# Designing a minibinder against ribosome-binding factor A

The target was bacterial ribosome-binding factor A.

Target sequence: MPSRRLFRVSESIRSVLARLVTRERTLEGKLITITGVEVSPDLRHAQVYVTHLDGSSPDADIIHTLNMLKEEWQGELNKTLHIKYTPRLHFHVDEAQRRGDRILQIMTEIEPPPSP

Starting binder: SRAIEALRAEVNYLRNDGVYNLRTLVRVLEEILELYERGDEEERREIWELFRQVKEMWREALRRIRQ

Predicted complex (target, then binder):
Amino acid sequence: MPSRRLFRVSESIRSVLARLVTRERTLEGKLITITGVEVSPDLRHAQVYVTHLDGSSPDADIIHTLNMLKEEWQGELNKTLHIKYTPRLHFHVDEAQRRGDRILQIMTEIEPPPSP
Amino acid sequence: SRAIEALRAEVNYLRNDGVYNLRTLVRVLEEILELYERGDEEERREIWELFRQVKEMWREALRRIRQ
């Protein structure tokens, strides 16, 4: 389990990035959501997980667009969070929601509840 | 079994601490499915109760990212 400090930093980063997504013109219409951030223990790296609901955009195009924004967003994090280190951002398409929804579907369809 | 007791402890910890996200929960759901598929009737009943609790946490995690 991540420490409370790492979790707080991760949530702060997620919150800032979520706001930046809503303001970013080049992401308009792509329906990007920041689903999670994992900060390394040394605070130098942040793994940023995103989903998108626009089925017309390939994952690679979304990641490319996010990488083009990376340095600007790292600057905004430094400015907003006043932290000693501004972590380097690494963007990934998050498959956790798809995987989790799949398991929920499987469990519901395989067995009814054994007893109330 | 030891696997089910470890799973129960993790679910209780996550529920009580409240610090979880979709990525944390998907690992728990994967373990739930694996144990459910190979468990006997009694084990499946125990695991299904844990699944019900994790499903509620999953829905809460989705609400958090959509706010």
């Amino acid at each position: 389990m991540p420490s409370r400090r790492l979790f707080r930093v991760s949530e702060s980063i997620r919150s800032v990035l979520a706001r930046l997504v809503t303001r970013e013109r080049t992401l308009e219409g792509k329906l990007i959501t920041i689903t999670g951030v994992e900060v390394s223990p040394d605070l130098r790296h942040a793994q940023v997980y995103v989903t998108h609901l626009d089925g017309s955009s390939p994952d690679a195009d979304i990641i490319h667009t996010l990488n083009m924004l990376k340095e600007e967003w790292q600057g905004e994090l430094n400015k907003t969070l006043h932290i000693k280190y501004t972590p380097r951002l690494h963007f990934h398409v998050d498959e956790a929601q798809r995987r989790g929804d799949r398991i929920l579907q499987i469990m519901t369809e395989i067995e009814p509840p054994p007893s109330p | 079994s030891r696997a089910i007791e470890a799973l129960r402890a993790e679910v209780n910890y996550l529920r009580n601490d409240g610090v979880y996200n979709l990525r944390t929960l998907v690992r728990v759901l994967e373990e739930i499915l694996e144990l459910y598929e190979r468990g006997d009737e009694e084990e499946r009943r125990e695991i299904w109760e844990l699944f019900r609790q994790v499903k509620e946490m999953w829905r809460e995690a989705l609400r958090r990212i959509r706010q």

All structures and binding outcomes below are computed predictions, not measurements.

## 1. Leu22 to Glu, Arg23 to Glu, Glu30 to Arg

In the binder's second helix, Leu22 touched target Gln97, Arg23 formed salt bridges with target Glu38 and Asp94, and Glu30 paired with target Arg99. Together, the substitutions likely disfavored complex formation by a wide margin. The variant had no reliable pose, plausibly because both charge reversals set like charges against each other.

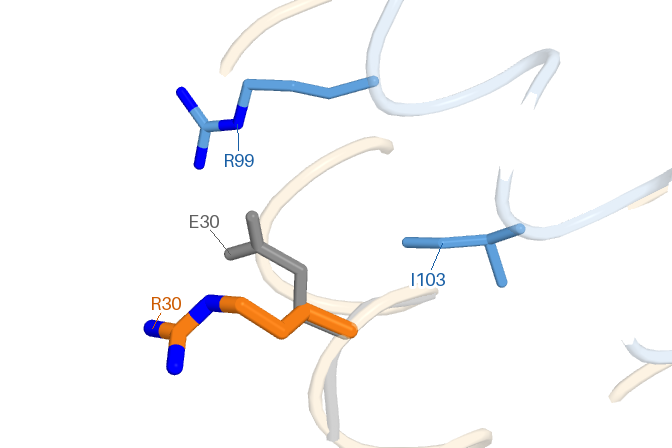
Glu30 to Arg, overlaid on the earlier pose, with the old side chain gray, the new one orange, and target Arg99 and Ile103 blue. Dashes in these pictures mark polar contacts in a single prediction; the text goes by what most predictions agree on, which may be fewer bonds.

## 2. Asp17 to Asn, Val19 to Met, Glu56 to Lys

Asp17, in the first helix, paired with target Arg4, loop residue Val19 touched target Phe7, and Glu56 had no steady contact. The predicted outcome was a more stable complex, making this variant the parent sequence. Asn17 only grazed Arg4, but Met19 lay against both Arg4 and Phe7. Its longer reach may have helped, though it was not tested alone.

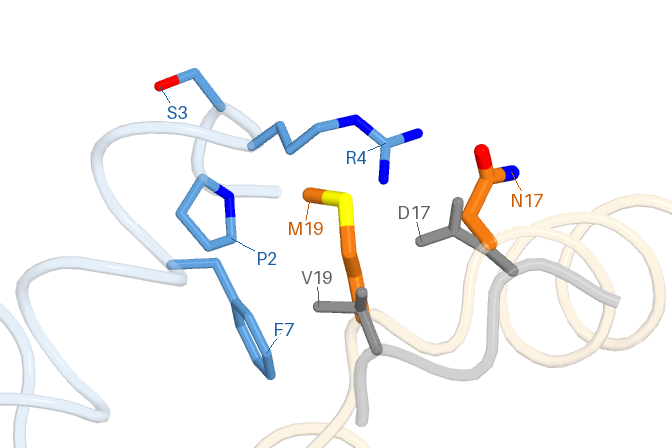
Val19 to Met and Asp17 to Asn, near target Arg4 and Phe7.

## 3. Arg23 to Ile, Leu29 to Gly, Leu62 to Arg

Arg23 held its acidic partners, Leu29 rested on target Gly100, Ile103 and Leu104, and Leu62 touched target Gln97. Predicted binding fell sharply against the parent sequence. Ile23 lost the salt bridges, and Gly29 scarcely reached Ile103. New pairings of Arg62 with target Asp101 and binder Arg27 with Glu38 apparently could not compensate.

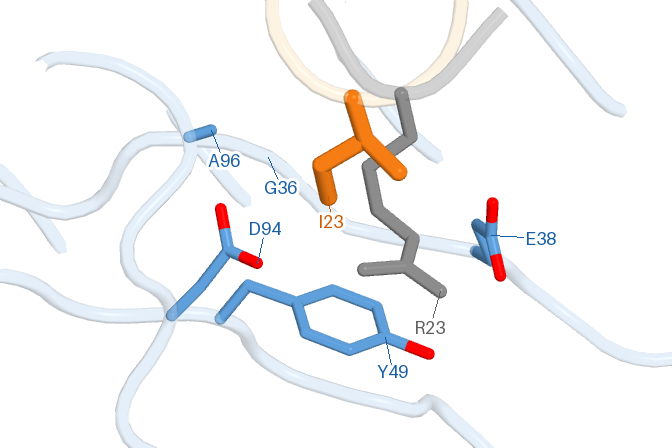
Arg23 to Ile, near target Glu38, Tyr49 and Asp94.

## 4. Leu14 to Asn, Arg23 to Lys, Glu41 to Lys

Leu14 touched target Met1, Arg23 bridged Glu38 and Asp94, and Glu41 brushed target Pro114. This combination likely disfavored complex formation strongly. Asn14 and Lys41 made no steady contacts, while Lys23 touched target Tyr49 but formed neither salt bridge. Positive charge alone may not replace arginine's broad, hydrogen-bonding tip.

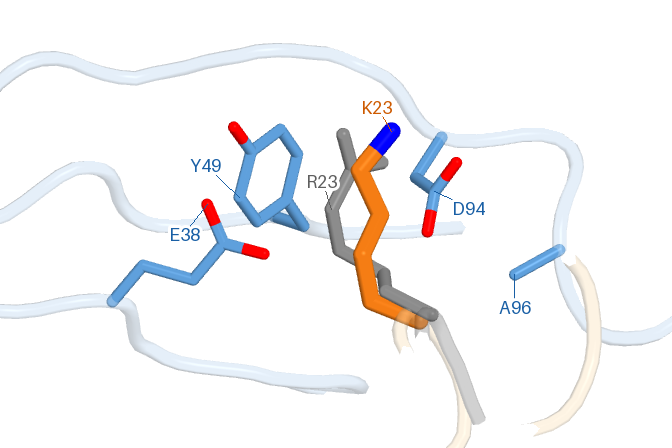
Arg23 to Lys, near target Glu38, Tyr49 and Asp94.

## 5. Gly18 to Asn, Tyr20 to Trp, Phe51 to Tyr

Loop residues Gly18 and Tyr20 skimmed target Phe7, and third-helix Phe51 lay against target Leu104 and Met107. The modelled complex was about as stable as before, so the parent sequence stayed. The loop contacts remained marginal. Tyr51 lost Leu104 but kept Met107, perhaps enough to preserve the hydrophobic patch.

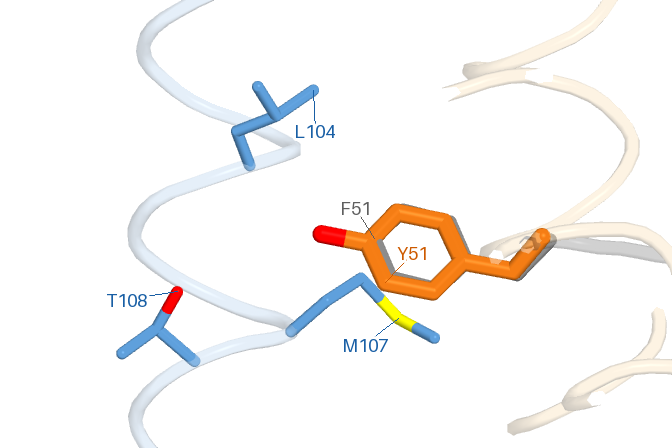
Phe51 to Tyr, near target Leu104 and Met107.

## 6. Ile47 to Val

Ile47, in the third helix, had no steady target contact. Predicted binding was flat against the parent sequence, which was retained. Valine also stayed clear of the target, so the lost methyl group probably mattered little.

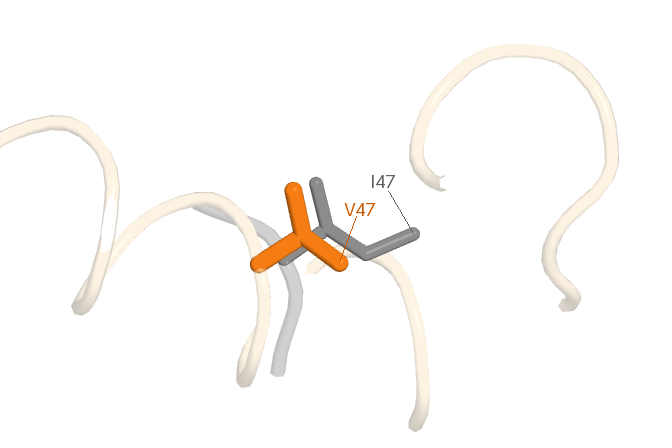
Ile47 to Val, with no target residue close enough to draw.

## 7. Ile65 to Ala

Near the end of the third helix, Ile65 rested on Thr35, in a target strand. The substitution likely favored complex formation and was carried forward. Ala65 only brushed the target, but binder Leu22 and Arg23 gained backbone-to-backbone hydrogen bonds with Thr35, as Leu22 left Gln97. Removing a branched side chain probably let the binder settle against the strand.

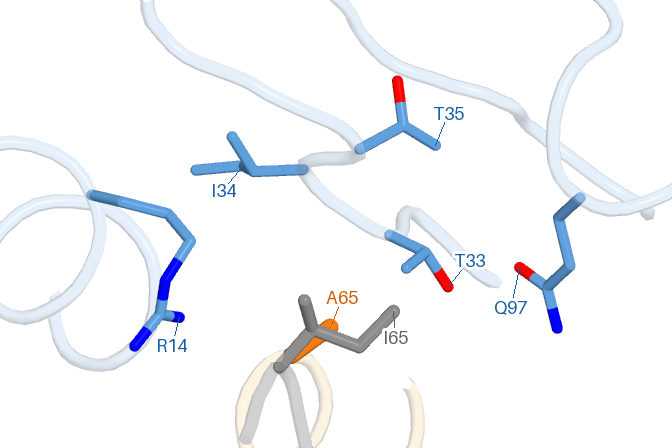
Ile65 to Ala, near target Arg14, Thr33, Ile34 and Thr35.

## 8. Gly18 to His, Met19 to Glu, Arg38 to Gln

Gly18 grazed target Phe7, Met19 covered target Pro2, Arg4 and Phe7, and binder Arg38 had no steady contact. The predicted outcome was a less stable complex. His18 and Gln38 added no contacts, while Glu19 traded methionine's packing for a salt bridge with Arg4. This patch may prefer nonpolar coverage to charge pairing.

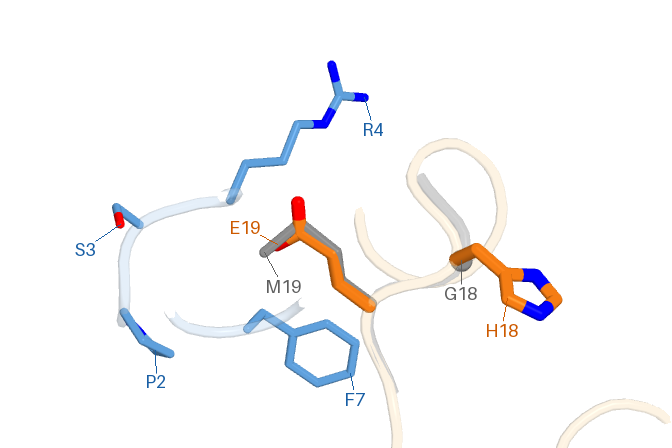
Met19 to Glu and Gly18 to His, near target Pro2, Arg4 and Phe7.

## 9. Trp48 to Met

Third-helix Trp48 leaned on target Met107, Pro112 and Pro113. Predicted binding held level, and the parent sequence was unchanged. Met48 kept Met107 and exchanged the prolines for target Ile110 and Glu111, while binder Arg52 and Lys55 paired with Glu111. The gains and losses seemingly balanced.

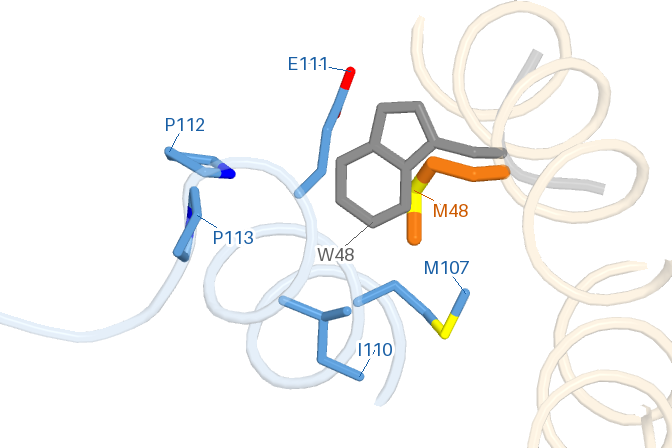
Trp48 to Met, near target Met107 and Ile110 through Pro113.

## 10. Arg23 to Tyr, Phe51 to Trp, Ala65 to Val

Arg23 engaged target Thr35, Glu38 and Asp94, Phe51 touched Leu104 and Met107, and Ala65 lay lightly beside the strand. These substitutions likely disfavored complex formation heavily. Trp51 kept its partners and Val65 met target Thr33, but Tyr23 formed no salt bridges, and the backbone bonds to Thr35 vanished. Lost charge pairing and renewed branching at position 65 could both have contributed.

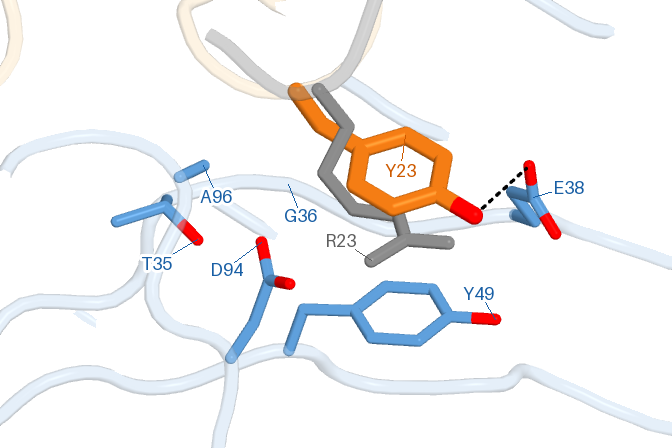
Arg23 to Tyr, near target Thr35, Glu38, Tyr49 and Asp94.

## 11. Glu30 to Asp, Arg45 to Tyr, Ala65 to Gln

Glu30 touched target Arg99 and Ile103, Arg45 contacted the target's proline-rich tail, and Ala65 skimmed the strand. Modelled stability was essentially unchanged, so none was kept. Asp30 preserved the Arg99 salt bridge, and Tyr45 stayed on the tail. Gln65 hydrogen-bonded to target Arg14 and the Ile34 backbone, suggesting that a longer side chain can fit if it is unbranched near its base.

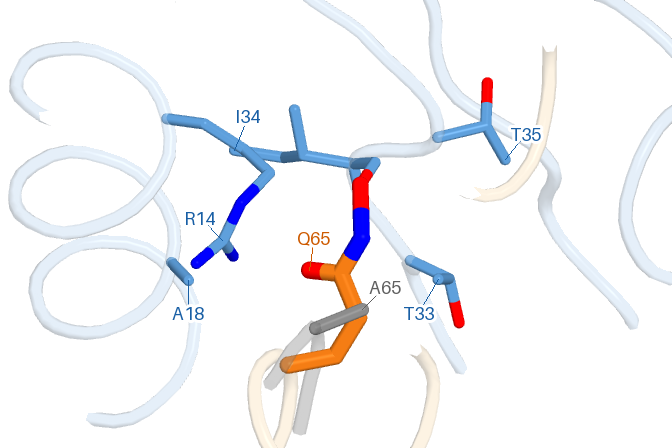
Ala65 to Gln, near target Arg14, Thr33 and Ile34.

## 12. Asn21 to Asp, Trp58 to Tyr, Arg66 to Ala

Loop residue Asn21 touched target Gly36, Trp58 lay along a target helix and hydrogen-bonded to Asp101, and Arg66 grazed target Thr33 and Gln97. Predicted binding was roughly flat, leaving the parent sequence in place. Asp21 kept Gly36, Ala66 lost contact, and binder Arg23 released Glu38. Tyr58 still touched target Gly100 and Leu104 and bonded to Asp101, apparently filling tryptophan's role.

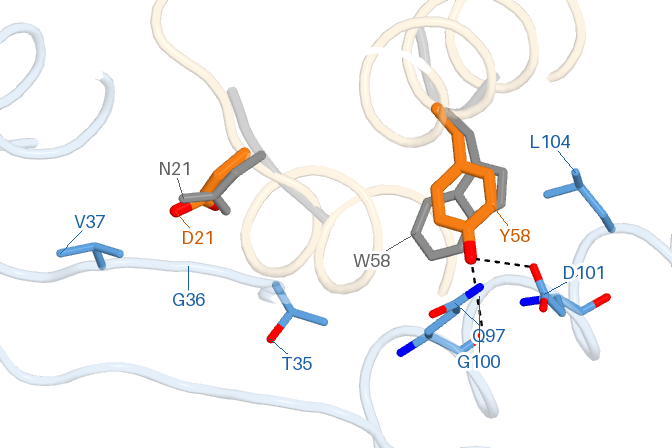
Trp58 to Tyr and Asn21 to Asp, near target Gly36, Gln97, Asp101 and Leu104.

## 13. Asn21 to Gly, Leu22 to Ala, Arg66 to Ala

Asn21 touched target Gly36, Leu22 held Thr35 through packing and a backbone bond, and Arg66 was peripheral. The variant likely disfavored complex formation severely, and no dependable pose emerged. Since Ala66 had been tolerated in variant 12, the likelier cause was stripping side chains from the segment facing the target strand.

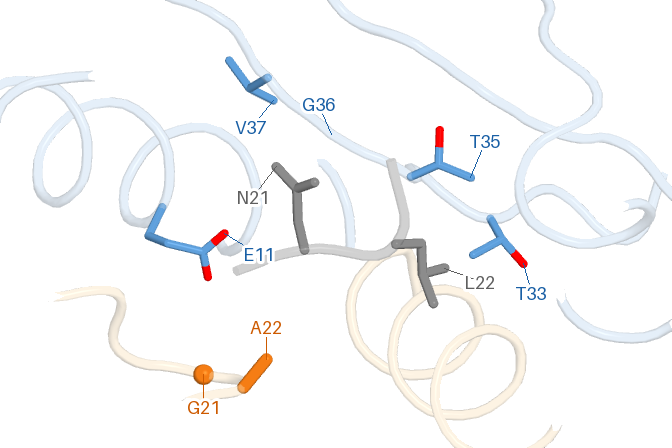
Asn21 to Gly and Leu22 to Ala, overlaid on the earlier pose near target Thr35 and Gly36.

## 14. Ile4 to Val, Val26 to Lys, Trp48 to Met

Ile4 had no steady contact, Val26 touched target Ala96 and Arg99, and Trp48 met Met107 and the nearby prolines. The predicted outcome was a stabilized complex, and this became the parent sequence. Val4 stayed off the target, Lys26 kept valine's partners, and Met48 touched Met107 and Glu111. Binder Glu30 and Trp58 gained packing on Arg99 and Asp101, respectively. Met48 alone had been neutral, and the contacts did not clearly explain the gain.

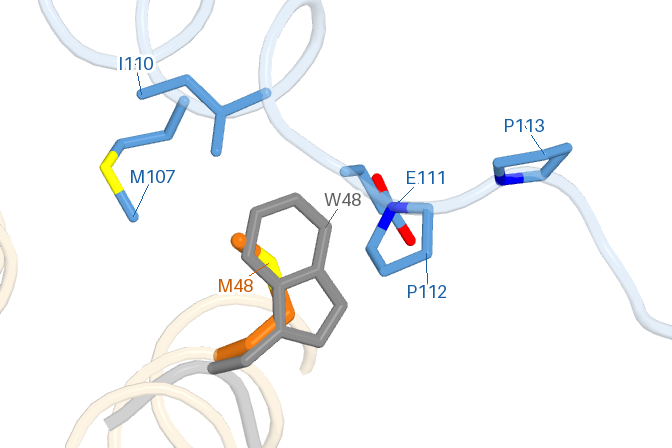
Trp48 to Met, near target Met107, Ile110 and Glu111.

## 15. Arg52 to Ala

Third-helix Arg52 formed a salt bridge with target Glu111. Predicted binding hardly moved, and arginine was retained. Ala52 made no steady contact, while binder Phe51 picked up Glu111. The bridge, at the interface's edge, was probably dispensable.

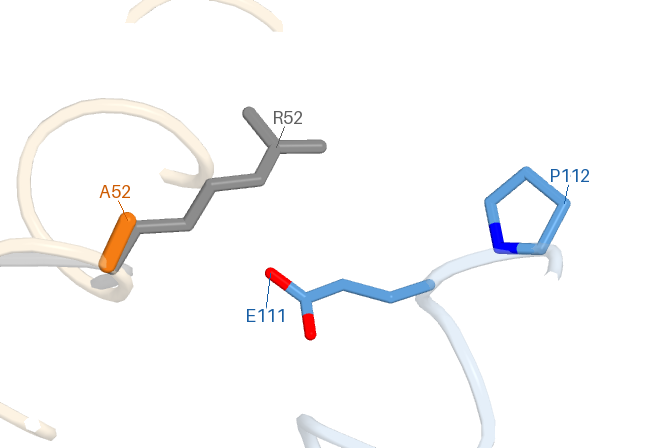
Arg52 to Ala, near target Glu111 and Pro112.

## 16. Arg52 to Asn, Leu62 to Arg, Arg64 to Tyr

Arg52 paired with target Glu111, Leu62 touched Gln97, and Arg64's backbone hydrogen-bonded to target Arg14. The set likely disfavored complex formation and was dropped. Asn52 lost its partner, Arg62 added a bridge to Asp101, and Tyr64 packed against Arg14 without the hydrogen bond. Binder Met48 also left Met107. With Arg52 seemingly dispensable, the other substitutions were the likelier causes.

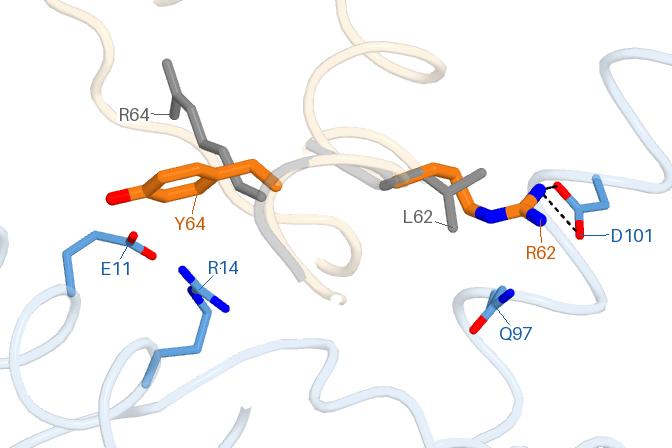
Leu62 to Arg and Arg64 to Tyr, near target Arg14, Gln97 and Asp101.

## What the predictions favor

Variant 14 was the best overall, with a confidently modelled interface and predicted binding far above the start. It carried Val4, Asn17, Met19, Lys26, Met48, Lys56 and Ala65.

Final binder: SRAVEALRAEVNYLRNNGMYNLRTLKRVLEEILELYERGDEEERREIMELFRQVKKMWREALRRARQ

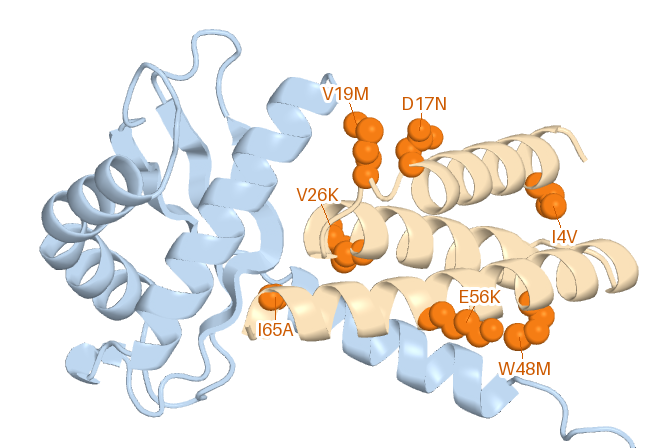
The final complex, with the target pale blue, the binder pale orange and the substituted side chains as orange spheres.

The predictions favor arginine at binder position 23, facing target Glu38 and Asp94. Every variant replacing it fared far worse, although each carried other substitutions. They also favor keeping Asn21 (or Asp) and Leu22 against the target strand, with backbone bonds to Thr35. Alanine at position 65 gave the only gain traceable to a single substitution.

Along the target helix bearing Ile103, Leu104 and Met107, the models favor hydrophobic binder residues: Leu29, Leu33, Met or Trp at 48, and Phe or Tyr at 51. Position 58 suits an aromatic that can hydrogen-bond to target Asp101, position 30 an acid facing target Arg99, and position 19 a nonpolar side chain over target Arg4 and Phe7.

The predictions argue against reversing the interface charges, shrinking Leu22 or Leu29, and placing Ile or Val at position 65. They also discourage trading nonpolar side chains for salt bridges, since Glu19 and Arg62 formed new ones only in variants with weaker predicted binding.